Substitutions in a nanobody designed against a LytTR family regulator

The starting design was a 116-residue nanobody (VHH), modelled with all three of its complementarity-determining regions (CDRs) against a LytTR family transcriptional regulator from Roseburia inulinivorans. The structures and binding changes described here were predicted by computation, and none was observed experimentally.

Target sequence: MGVDQELQEAISAFLDKKEKESRILEITTREGKCCITVDDIIFLESRQHYLKICCENENYELRGRISDYETMLEKYGFVRVNIGFIINCKYIKTLKTKKIILCNGMEISIGSNRHDKVRHAYMVYVREKNKWKL

Starting nanobody: QVQLVESGGGLVQPRGSLRLSCAASGFTSSIFRVSWYRQAPGKEREMVSTIKFFTDTTNYSDSVKGRFTISRDNAKNTVYLHMNSLKPEDTAVYYCNANAYRGSPWGQGTQVTVSS

This is the structural model for those sequences.
Amino acid sequence: MGVDQELQEAISAFLDKKEKESRILEITTREGKCCITVDDIIFLESRQHYLKICCENENYELRGRISDYETMLEKYGFVRVNIGFIINCKYIKTLKTKKIILCNGMEISIGSNRHDKVRHAYMVYVREKNKWKL
Amino acid sequence: QVQLVESGGGLVQPRGSLRLSCAASGFTSSIFRVSWYRQAPGKEREMVSTIKFFTDTTNYSDSVKGRFTISRDNAKNTVYLHMNSLKPEDTAVYYCNANAYRGSPWGQGTQVTVSS
């Protein structure tokens, strides 16, 4: 019973990791439809007339509201840090009281009532990342 | 905005070495990656090497693996391409390109000529 439960938990964790690494977001840009691996997204930014998705290799612009992505992306280690930004915790170098510093040095402010949510999301991400170091 | 300026090109003998520099200025904290491309006369521009700033991941085309090394110096906001064991086939204009928060700027290029 305990060994079978431990095996099932290990299989579930492995499948969850594979799904998160392989999750694809289909988007429609001005140049057509394309697919983005969610794990490669650095952040989403709400702009006046479009949503911007920044990845290391390429940036994308699409129609949409940033709020429509918030809940779905939370399962993949993202957090809404202010009204304009959803950040992938994978790319956070430093979490400060009022701002996030990304791995390349870019700084993004944390919205006033969001500090606890951002800190919690970052701690969950760090805990889940360490879960794979068996 | 980010501006890129290449330097270090020149004439070199086969099996020689050169170091190219890609100096970035402006909002350099907005850079996500830098890549080197090259274009020989009559040929399409091709990727040579990439360094991703968030993961520090590097990639190389098959034609330069083992001979070229990409690196960066954050204090100088500069990415280097160390080219060793140069061949006449490496003769091209070399360009750096970045992906950044506000676009994907290119430098103006630097000529590398490997004598035959």
């Amino acid at each position: 019973m305990g060994v079978d439960q431990e095996l099932q938990e290990a299989i579930s964790a492995f499948l969850d990791k594979k799904e998160k690494e392989s999750r694809i977001l289909e988007i429609t840009t001005r140049e057509g439809k394309c697919c983005i691996t969610v794990d490669d997204i650095i952040f989403l930014e709400s702009r006046q007339h479009y949503l911007k998705i920044c990845c290391e290799n390429e940036n994308y612009e699409l129609r949409g509201r940033i709020s429509d992505y918030e809940t779905m992306l939370e399962k993949y280690g993202f957090v809404r840090v202010n009204i304009g930004f959803i950040i992938n915790c994978k790319y956070i170098k430093t979490l400060k009281t009022k701002k996030i510093i990304l791995c390349n040095g870019m700084e993004i402010s944390i919205g006033s009532n969001r500090h606890d949510k951002v800190r919690h999301a970052y701690m969950v991400y760090v805990r889940e990342k360490n879960k794979w170091k068996l | 905005q980010v501006q890129l300026v290449e330097s270090g090109g020149g004439l070199v003998q086969p099996r020689g070495s050169l170091r190219l520099s890609c100096a970035a200025s402006g909002f350099t904290s907005s850079i996500f990656r830098v890549s080197w491309y090259r274009q020989a006369p009559g040929k399409e521009r091709e990727m040579v090497s990439t360094i991703k700033f968030f993961t520090d991941t590097t990639n190389y085309s098959d034609s330069v693996k083992g001979r070229f090394t990409i690196s960066r110096d954050n204090a100088k906001n500069t990415v280097y391409l160390h080219m060793n064991s140069l061949k006449p086939e490496d003769t091209a204009v070399y360009y750096c390109n970045a992906n950044a928060y506000r676009g994907s700027p290119w430098g103006q290029g630097t000529q590398v000529t490997v004598s035959s």

Residues are numbered sequentially along each chain, without an antibody numbering scheme. In CDR1, the backbones of Ser29 and Ile31 hydrogen-bonded to target Asn104, Phe32 packed against target Ile42, Phe43, Cys54 and Glu56, and Arg33 lay along target Glu56 and Asn57. In CDR2, Lys52 rested on target Glu56, while Phe54 contacted target Ile42, Glu56, Tyr91, Leu102, Cys103 and Asn104. In CDR3, Asn99 and Ala100 made hydrogen bonds along the target stretch from Cys55 to Asn59, and Tyr101 lay on target Phe43, Glu45, Lys52 and Met106.

A script chose the substitutions, all in the nanobody. Each trial was built on and compared with the incumbent, the best design up to that point, which was initially the starting design.

Trial 1. Changing serine 29 and lysine 52 to aspartate was predicted to be very harmful. The variant could not be placed reliably on the target. Ser29 had bonded to target Asn104 through its backbone, which aspartate could in principle also do, but Asp52 replaced a positive side chain beside target Glu56 with a negative one. Repulsion there was a plausible cause, although neither substitution was tested alone.

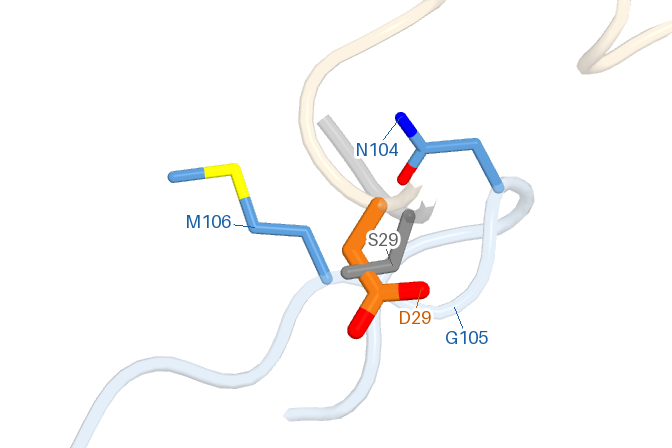
Serine 29 to aspartate, overlaid on the incumbent's pose near target Asn104, Gly105 and Met106, with the old side chain gray, the new one orange and target residues blue. Here and below, any dashes link polar atoms that lie close in one sampled model; the text goes by what most predictions agree on, which may be fewer bonds.

Trial 2. Arginine 33 to proline, together with asparagine 99 to aspartate, ranked far lower. No dependable pose emerged. Arg33 had donated a hydrogen bond to the backbone of target Asn57, and Asn99 had bonded to the backbones of target Cys55 and Glu56. Neither new side chain can normally donate such bonds, and aspartate also brought negative charge toward target Glu56 and Glu58. Either could have loosened the hold on this acidic loop.

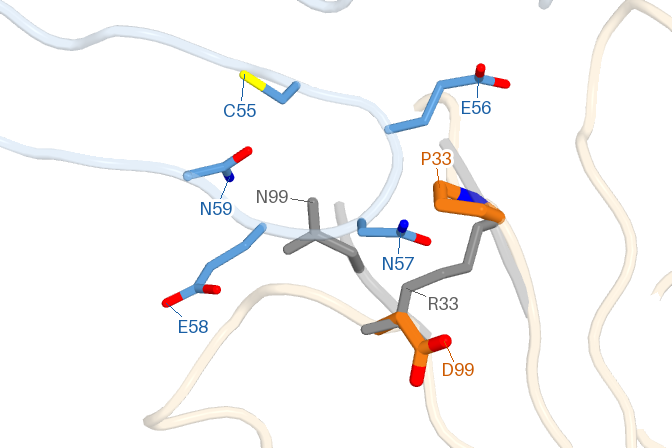
Arginine 33 to proline and asparagine 99 to aspartate, overlaid on the incumbent's pose beside target Cys55 through Asn59.

Trial 3. Phenylalanine 32 to tyrosine, on its own, was predicted to be strongly harmful. It left the binding position uncertain. The original ring sat against target Ile42, Phe43, Cys54 and Glu56, a largely nonpolar patch. Tyrosine adds only a hydroxyl, so the result suggested that the site lacked either room or a hydrogen-bonding partner for that group.

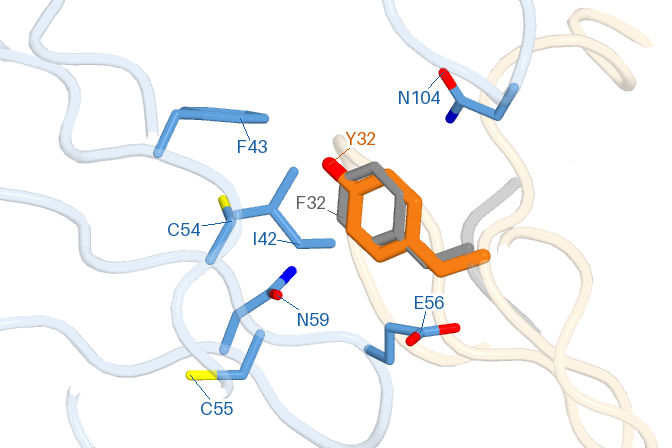
Phenylalanine 32 to tyrosine, with target Ile42, Phe43, Cys54 and Glu56.

Trial 4. A variant combining phenylalanine 32 to leucine with phenylalanine 54 to histidine ranked much lower. Its pose was not well defined. Both original rings had packed on target Ile42, and Phe54 had also reached target Tyr91 and Leu102. Leucine is smaller and histidine more polar, so nonpolar packing may have suffered at both positions, in unknown proportions.

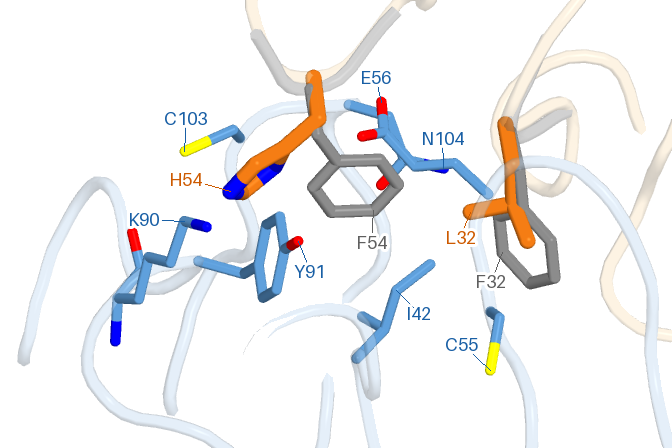
Phenylalanine 32 to leucine and phenylalanine 54 to histidine, overlaid on the incumbent's pose near target Ile42, Glu56, Tyr91 and Asn104.

Trial 5. Phenylalanine 32 to tyrosine, paired with threonine 55 to lysine, was predicted to be very harmful. Again the complex had no reliable arrangement. Thr55, in CDR2, had only grazed target Glu56 and Tyr91. Lysine might have complemented the glutamate, but it did not rescue the tyrosine variant, and its own effect could not be judged.

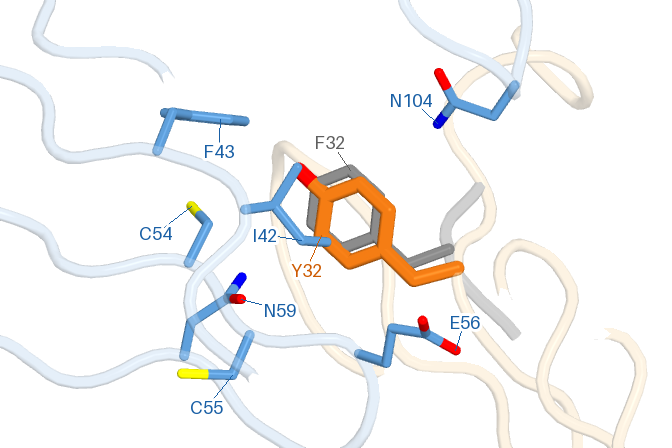
Phenylalanine 32 to tyrosine, with target Ile42, Phe43, Cys54 and Glu56 among the surrounding residues.

Trial 6. Serine 30 to asparagine and serine 104 to asparagine together ranked higher, and this variant became the incumbent. In CDR1, Ser30 had brushed target Asn104, and Asn30 brushed target Met106 as well. Nanobody position 104, in CDR3, had no lasting contact before or after. Elsewhere, the backbone of Thr55 gained a hydrogen bond to target Glu56. The substituted residues' own contacts did not explain the gain, which may have reflected a small adjustment of the loops.

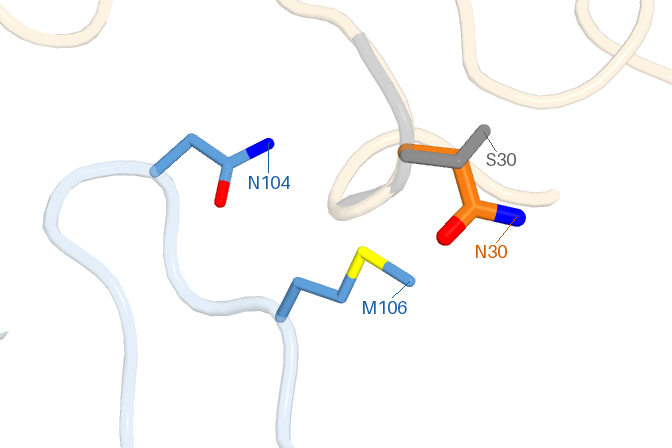
Serine 30 to asparagine, beside target Asn104 and Met106.

Trial 7. Phenylalanine 32 to tyrosine, now in the new incumbent, ranked far lower. This time a pose was obtained, in which Tyr32 kept contact with target Ile42, Cys54 and Glu56 but lost target Phe43. The hydroxyl may have prevented the ring from seating fully. Nanobody Arg102 also ceased to lie close to the like-charged target Arg47, which evidently did not compensate.

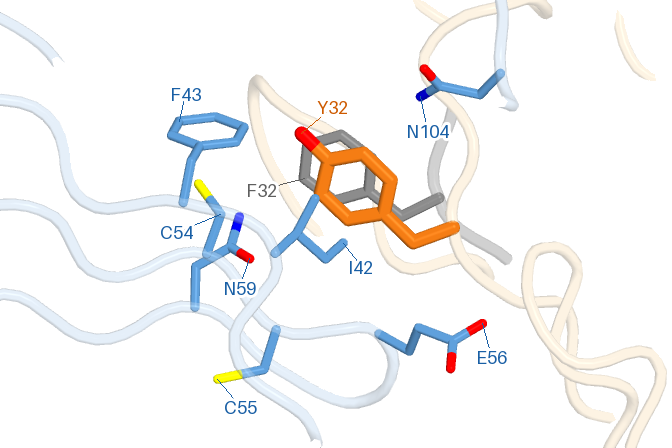
Phenylalanine 32 to tyrosine, shown with target Ile42, Phe43, Cys54, Glu56 and Asn59.

Trial 8. Replacing phenylalanine 54 with arginine was predicted to be severely harmful. The nanobody no longer settled into a dependable pose. Although target Glu56 offered an opposite charge, Phe54 had also packed on target Ile42, Tyr91, Leu102 and Cys103. A charged group probably could not make up for the loss of hydrophobic surface there.

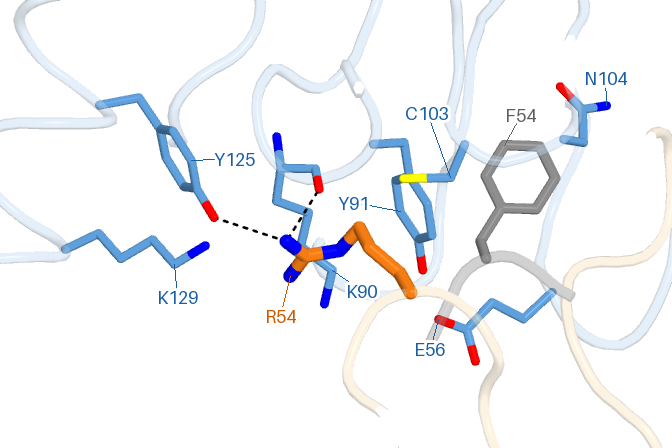
Phenylalanine 54 to arginine, with target Glu56, Lys90, Tyr91, Cys103 and Asn104.

Trial 9. Arginine 102 to aspartate was predicted to be harmless, ranking about level with the incumbent, which was retained. This CDR3 arginine had sat near target Arg47. Aspartate removed the like-charge pairing but formed no stable contact of its own, and the Thr55 backbone bond to target Glu56 disappeared. The repulsion may have been minor, or its relief may have been offset by that loss.

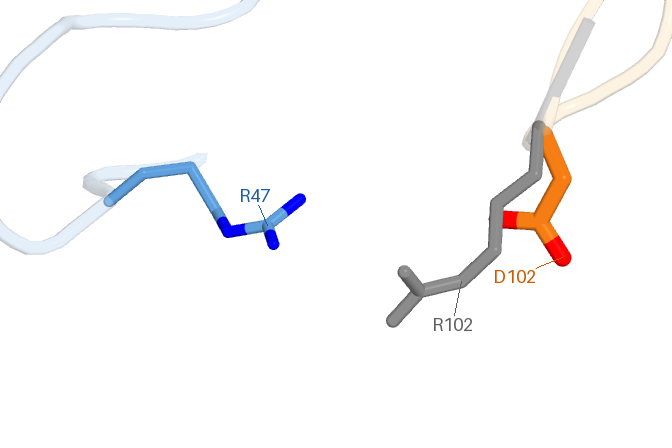
Arginine 102 to aspartate, near target Arg47.

Trial 10. With arginine 33 changed to glycine, the design ranked much lower. Arginine had packed along target Glu56 and Asn57 and bonded to the latter's backbone, whereas glycine only skimmed target Glu56. The losses spread across the interface: Thr55 lost its backbone bond to target Glu56, Asn99 its bond to target Asn59, and Tyr101 its packing on target Lys52. The long, positive side chain therefore appeared to steady contacts beyond its own.

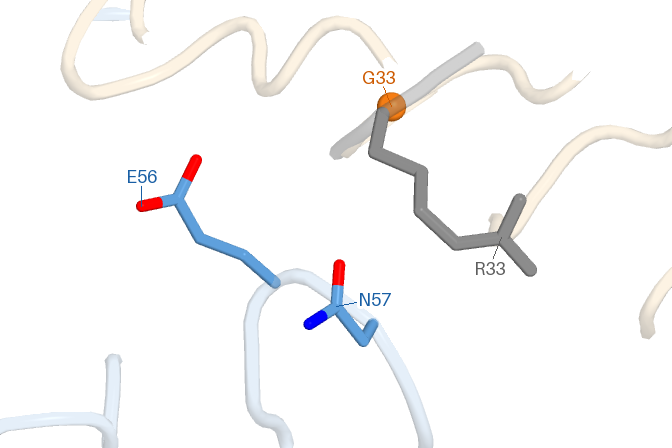
Arginine 33 to glycine, beside target Glu56 and Asn57.

Trial 11. Phenylalanine 54 to leucine, combined with asparagine 99 to arginine, was predicted to be harmful. Leu54 retained much of the earlier packing but lost target Leu102 and the backbone hydrogen bond to target Glu56. Arg99 preserved the asparagine's contacts and added a bond to the backbone of target Glu58. CDR1 seemed to shift: Ser29 gained contacts with target Gly105 and Met106, and Phe32 with target Met106, while Phe32 and Arg33 came off target Glu56 and Arg33 lost its bond to target Asn57. Either substitution could have caused this apparently poor exchange.

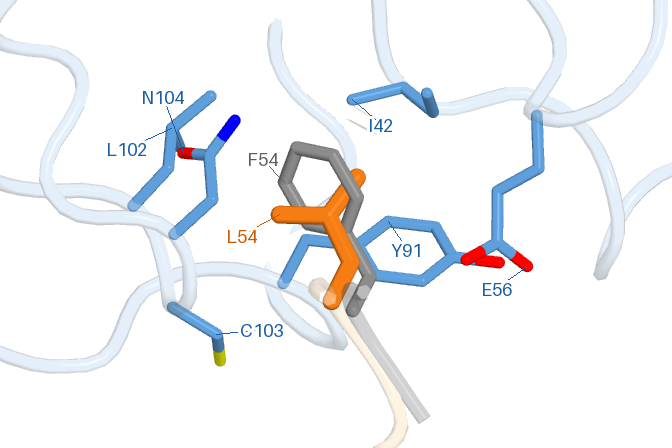
Phenylalanine 54 to leucine, with target Ile42, Glu56, Tyr91, Leu102, Cys103 and Asn104.

Trial 12. Serine 29 to tyrosine with phenylalanine 53 to isoleucine ranked lower. Tyr29 kept the backbone bond to target Asn104 and gained nothing from its ring. In CDR2, Phe53 had lightly touched target Glu56, Cys103 and Asn104, whereas Ile53 packed on target Asn104 alone. Tyr101 gained contact with target Cys54, but Arg33 lost its packing on target Glu56. That loss may have mattered, though the contacts gave no clear explanation.

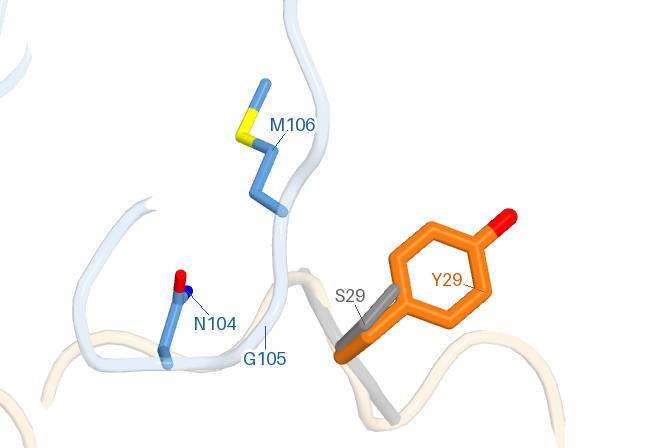
Serine 29 to tyrosine, near target Asn104, Gly105 and Met106.

Trial 13. Tyrosine 101 to tryptophan was predicted to be helpful, and the variant took over as incumbent. Trp101 kept the packing on target Phe43, Glu45 and Met106, the hydrogen bond to target Glu45 and the backbone bond to target Lys52. It gave up packing on that lysine and reached target Phe85 instead. The larger indole probably covered the hydrophobic surface better while still supplying a donor for the glutamate. In addition, Thr55 packed on target Glu56, and Arg102 formed a salt bridge with target Glu45 while approaching the like-charged target Lys52.

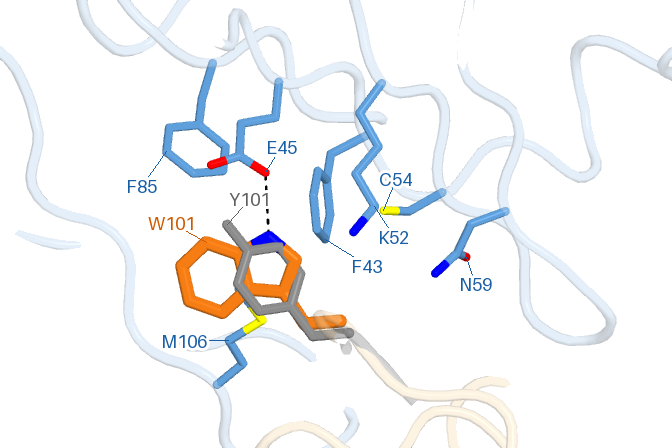
Tyrosine 101 to tryptophan, with target Phe43, Glu45, Lys52, Phe85 and Met106.

Trial 14. Arginine 33 to glutamate together with phenylalanine 54 to tyrosine ranked far lower. No trustworthy pose was found. Glu33 put a negative charge where arginine had lain against target Glu56, and it could not donate the bond to the target Asn57 backbone. Tyr54 added a hydroxyl to a largely hydrophobic contact. The charge reversal seemed a sufficient explanation, leaving the tyrosine's effect unresolved.

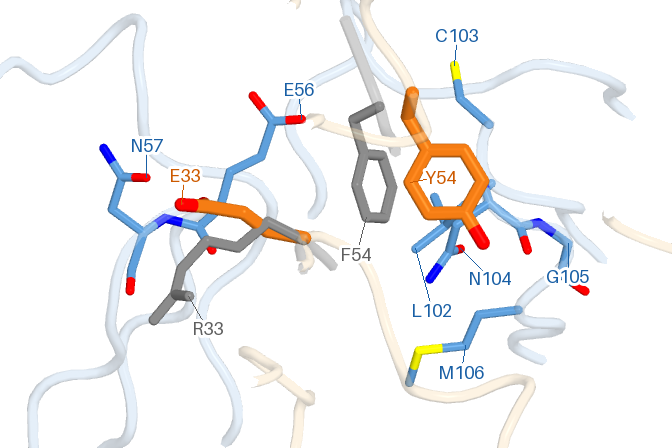
Arginine 33 to glutamate and phenylalanine 54 to tyrosine, overlaid on the incumbent's pose near target Glu56, Asn57 and Leu102 through Met106.

Trial 15. Phenylalanine 32 to leucine and phenylalanine 53 to tyrosine were jointly predicted to be very harmful. The variant's placement was uncertain. In this incumbent, Phe53 bonded to target Glu56 through its backbone, an interaction that tyrosine need not disturb. Loss of the Phe32 ring from target Ile42, Phe43 and Cys54 was the likelier cause, although leucine was never tested alone there.

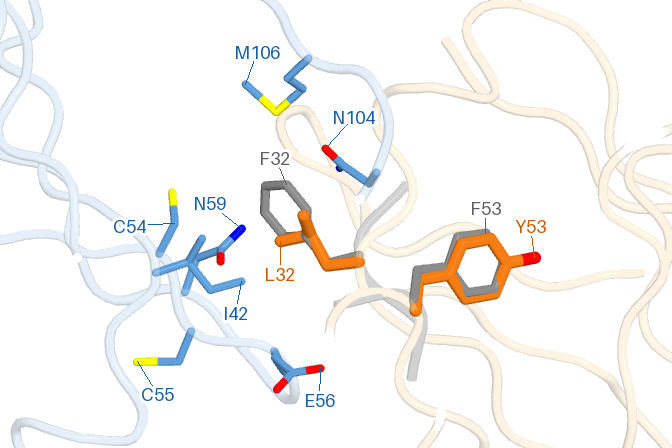
Phenylalanine 32 to leucine and phenylalanine 53 to tyrosine, with target Ile42, Cys54, Glu56 and Asn104.

Trial 16. Asparagine 30 to serine, with phenylalanine 54 to methionine, ranked higher and gave a new incumbent. The restored serine touched target Asn104 and Met106 as lightly as asparagine had. Met54 reproduced all the contacts of Phe54, including the packing on target Leu102 and the backbone bond to target Glu56 that the leucine variant had lacked. Phe53 lost its backbone bond to target Glu56. A flexible, unbranched, nonpolar chain may have fitted the site more comfortably, but the contacts did not account for the gain, and neither substitution was isolated.

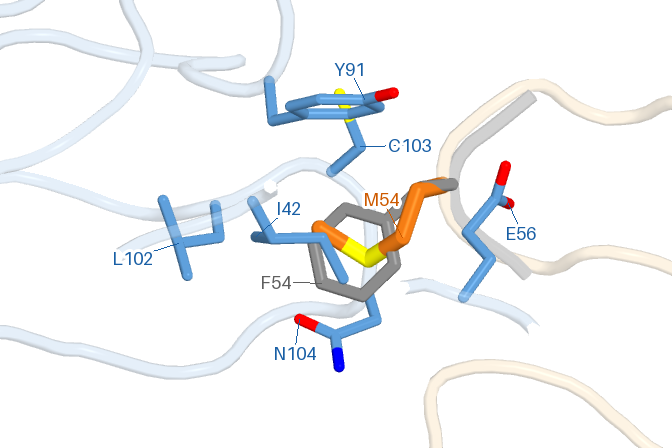
Phenylalanine 54 to methionine, with target Ile42, Glu56, Tyr91, Leu102, Cys103 and Asn104.

The trial 16 variant was the best design overall, ranking far higher than the start and having a confidently predicted interface. It carried phenylalanine 54 to methionine, tyrosine 101 to tryptophan and serine 104 to asparagine, with position 30 back at serine.

Final nanobody: QVQLVESGGGLVQPRGSLRLSCAASGFTSSIFRVSWYRQAPGKEREMVSTIKFMTDTTNYSDSVKGRFTISRDNAKNTVYLHMNSLKPEDTAVYYCNANAWRGNPWGQGTQVTVSS

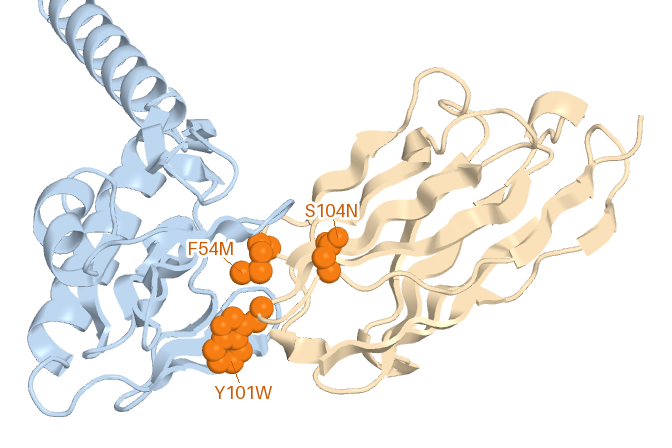
The final complex, with the target pale blue, the nanobody pale orange and side chains that differ from the start shown as orange spheres.

For this target, the predictions favored hydrophobic side chains at nanobody positions 32, 54 and 101. Position 32 did best as phenylalanine, against target Ile42, Phe43 and Cys54. Position 54 suited methionine or phenylalanine, reaching from target Ile42 to Tyr91 and Leu102. Position 101 did best as tryptophan, which covered target Phe43, Phe85 and Met106 while bonding to target Glu45.

The predictions also favored hydrogen-bond donors and positive charge facing the target's acidic Cys55–Glu58 loop. Arg33 had the clearest support, and nanobody Lys52, Thr55 and Asn99 completed that contact. Positions 29 and 31 contributed through their backbones, while position 30 was peripheral and position 102 tolerated charge reversal before the tryptophan was introduced. The clearest things to avoid were tyrosine at 32, arginine at 54 and removal of the side chain at 33. Acidic residues at 33, 52 or 99 and leucine at 32 also appeared unfavorable, although each was tested only alongside another substitution.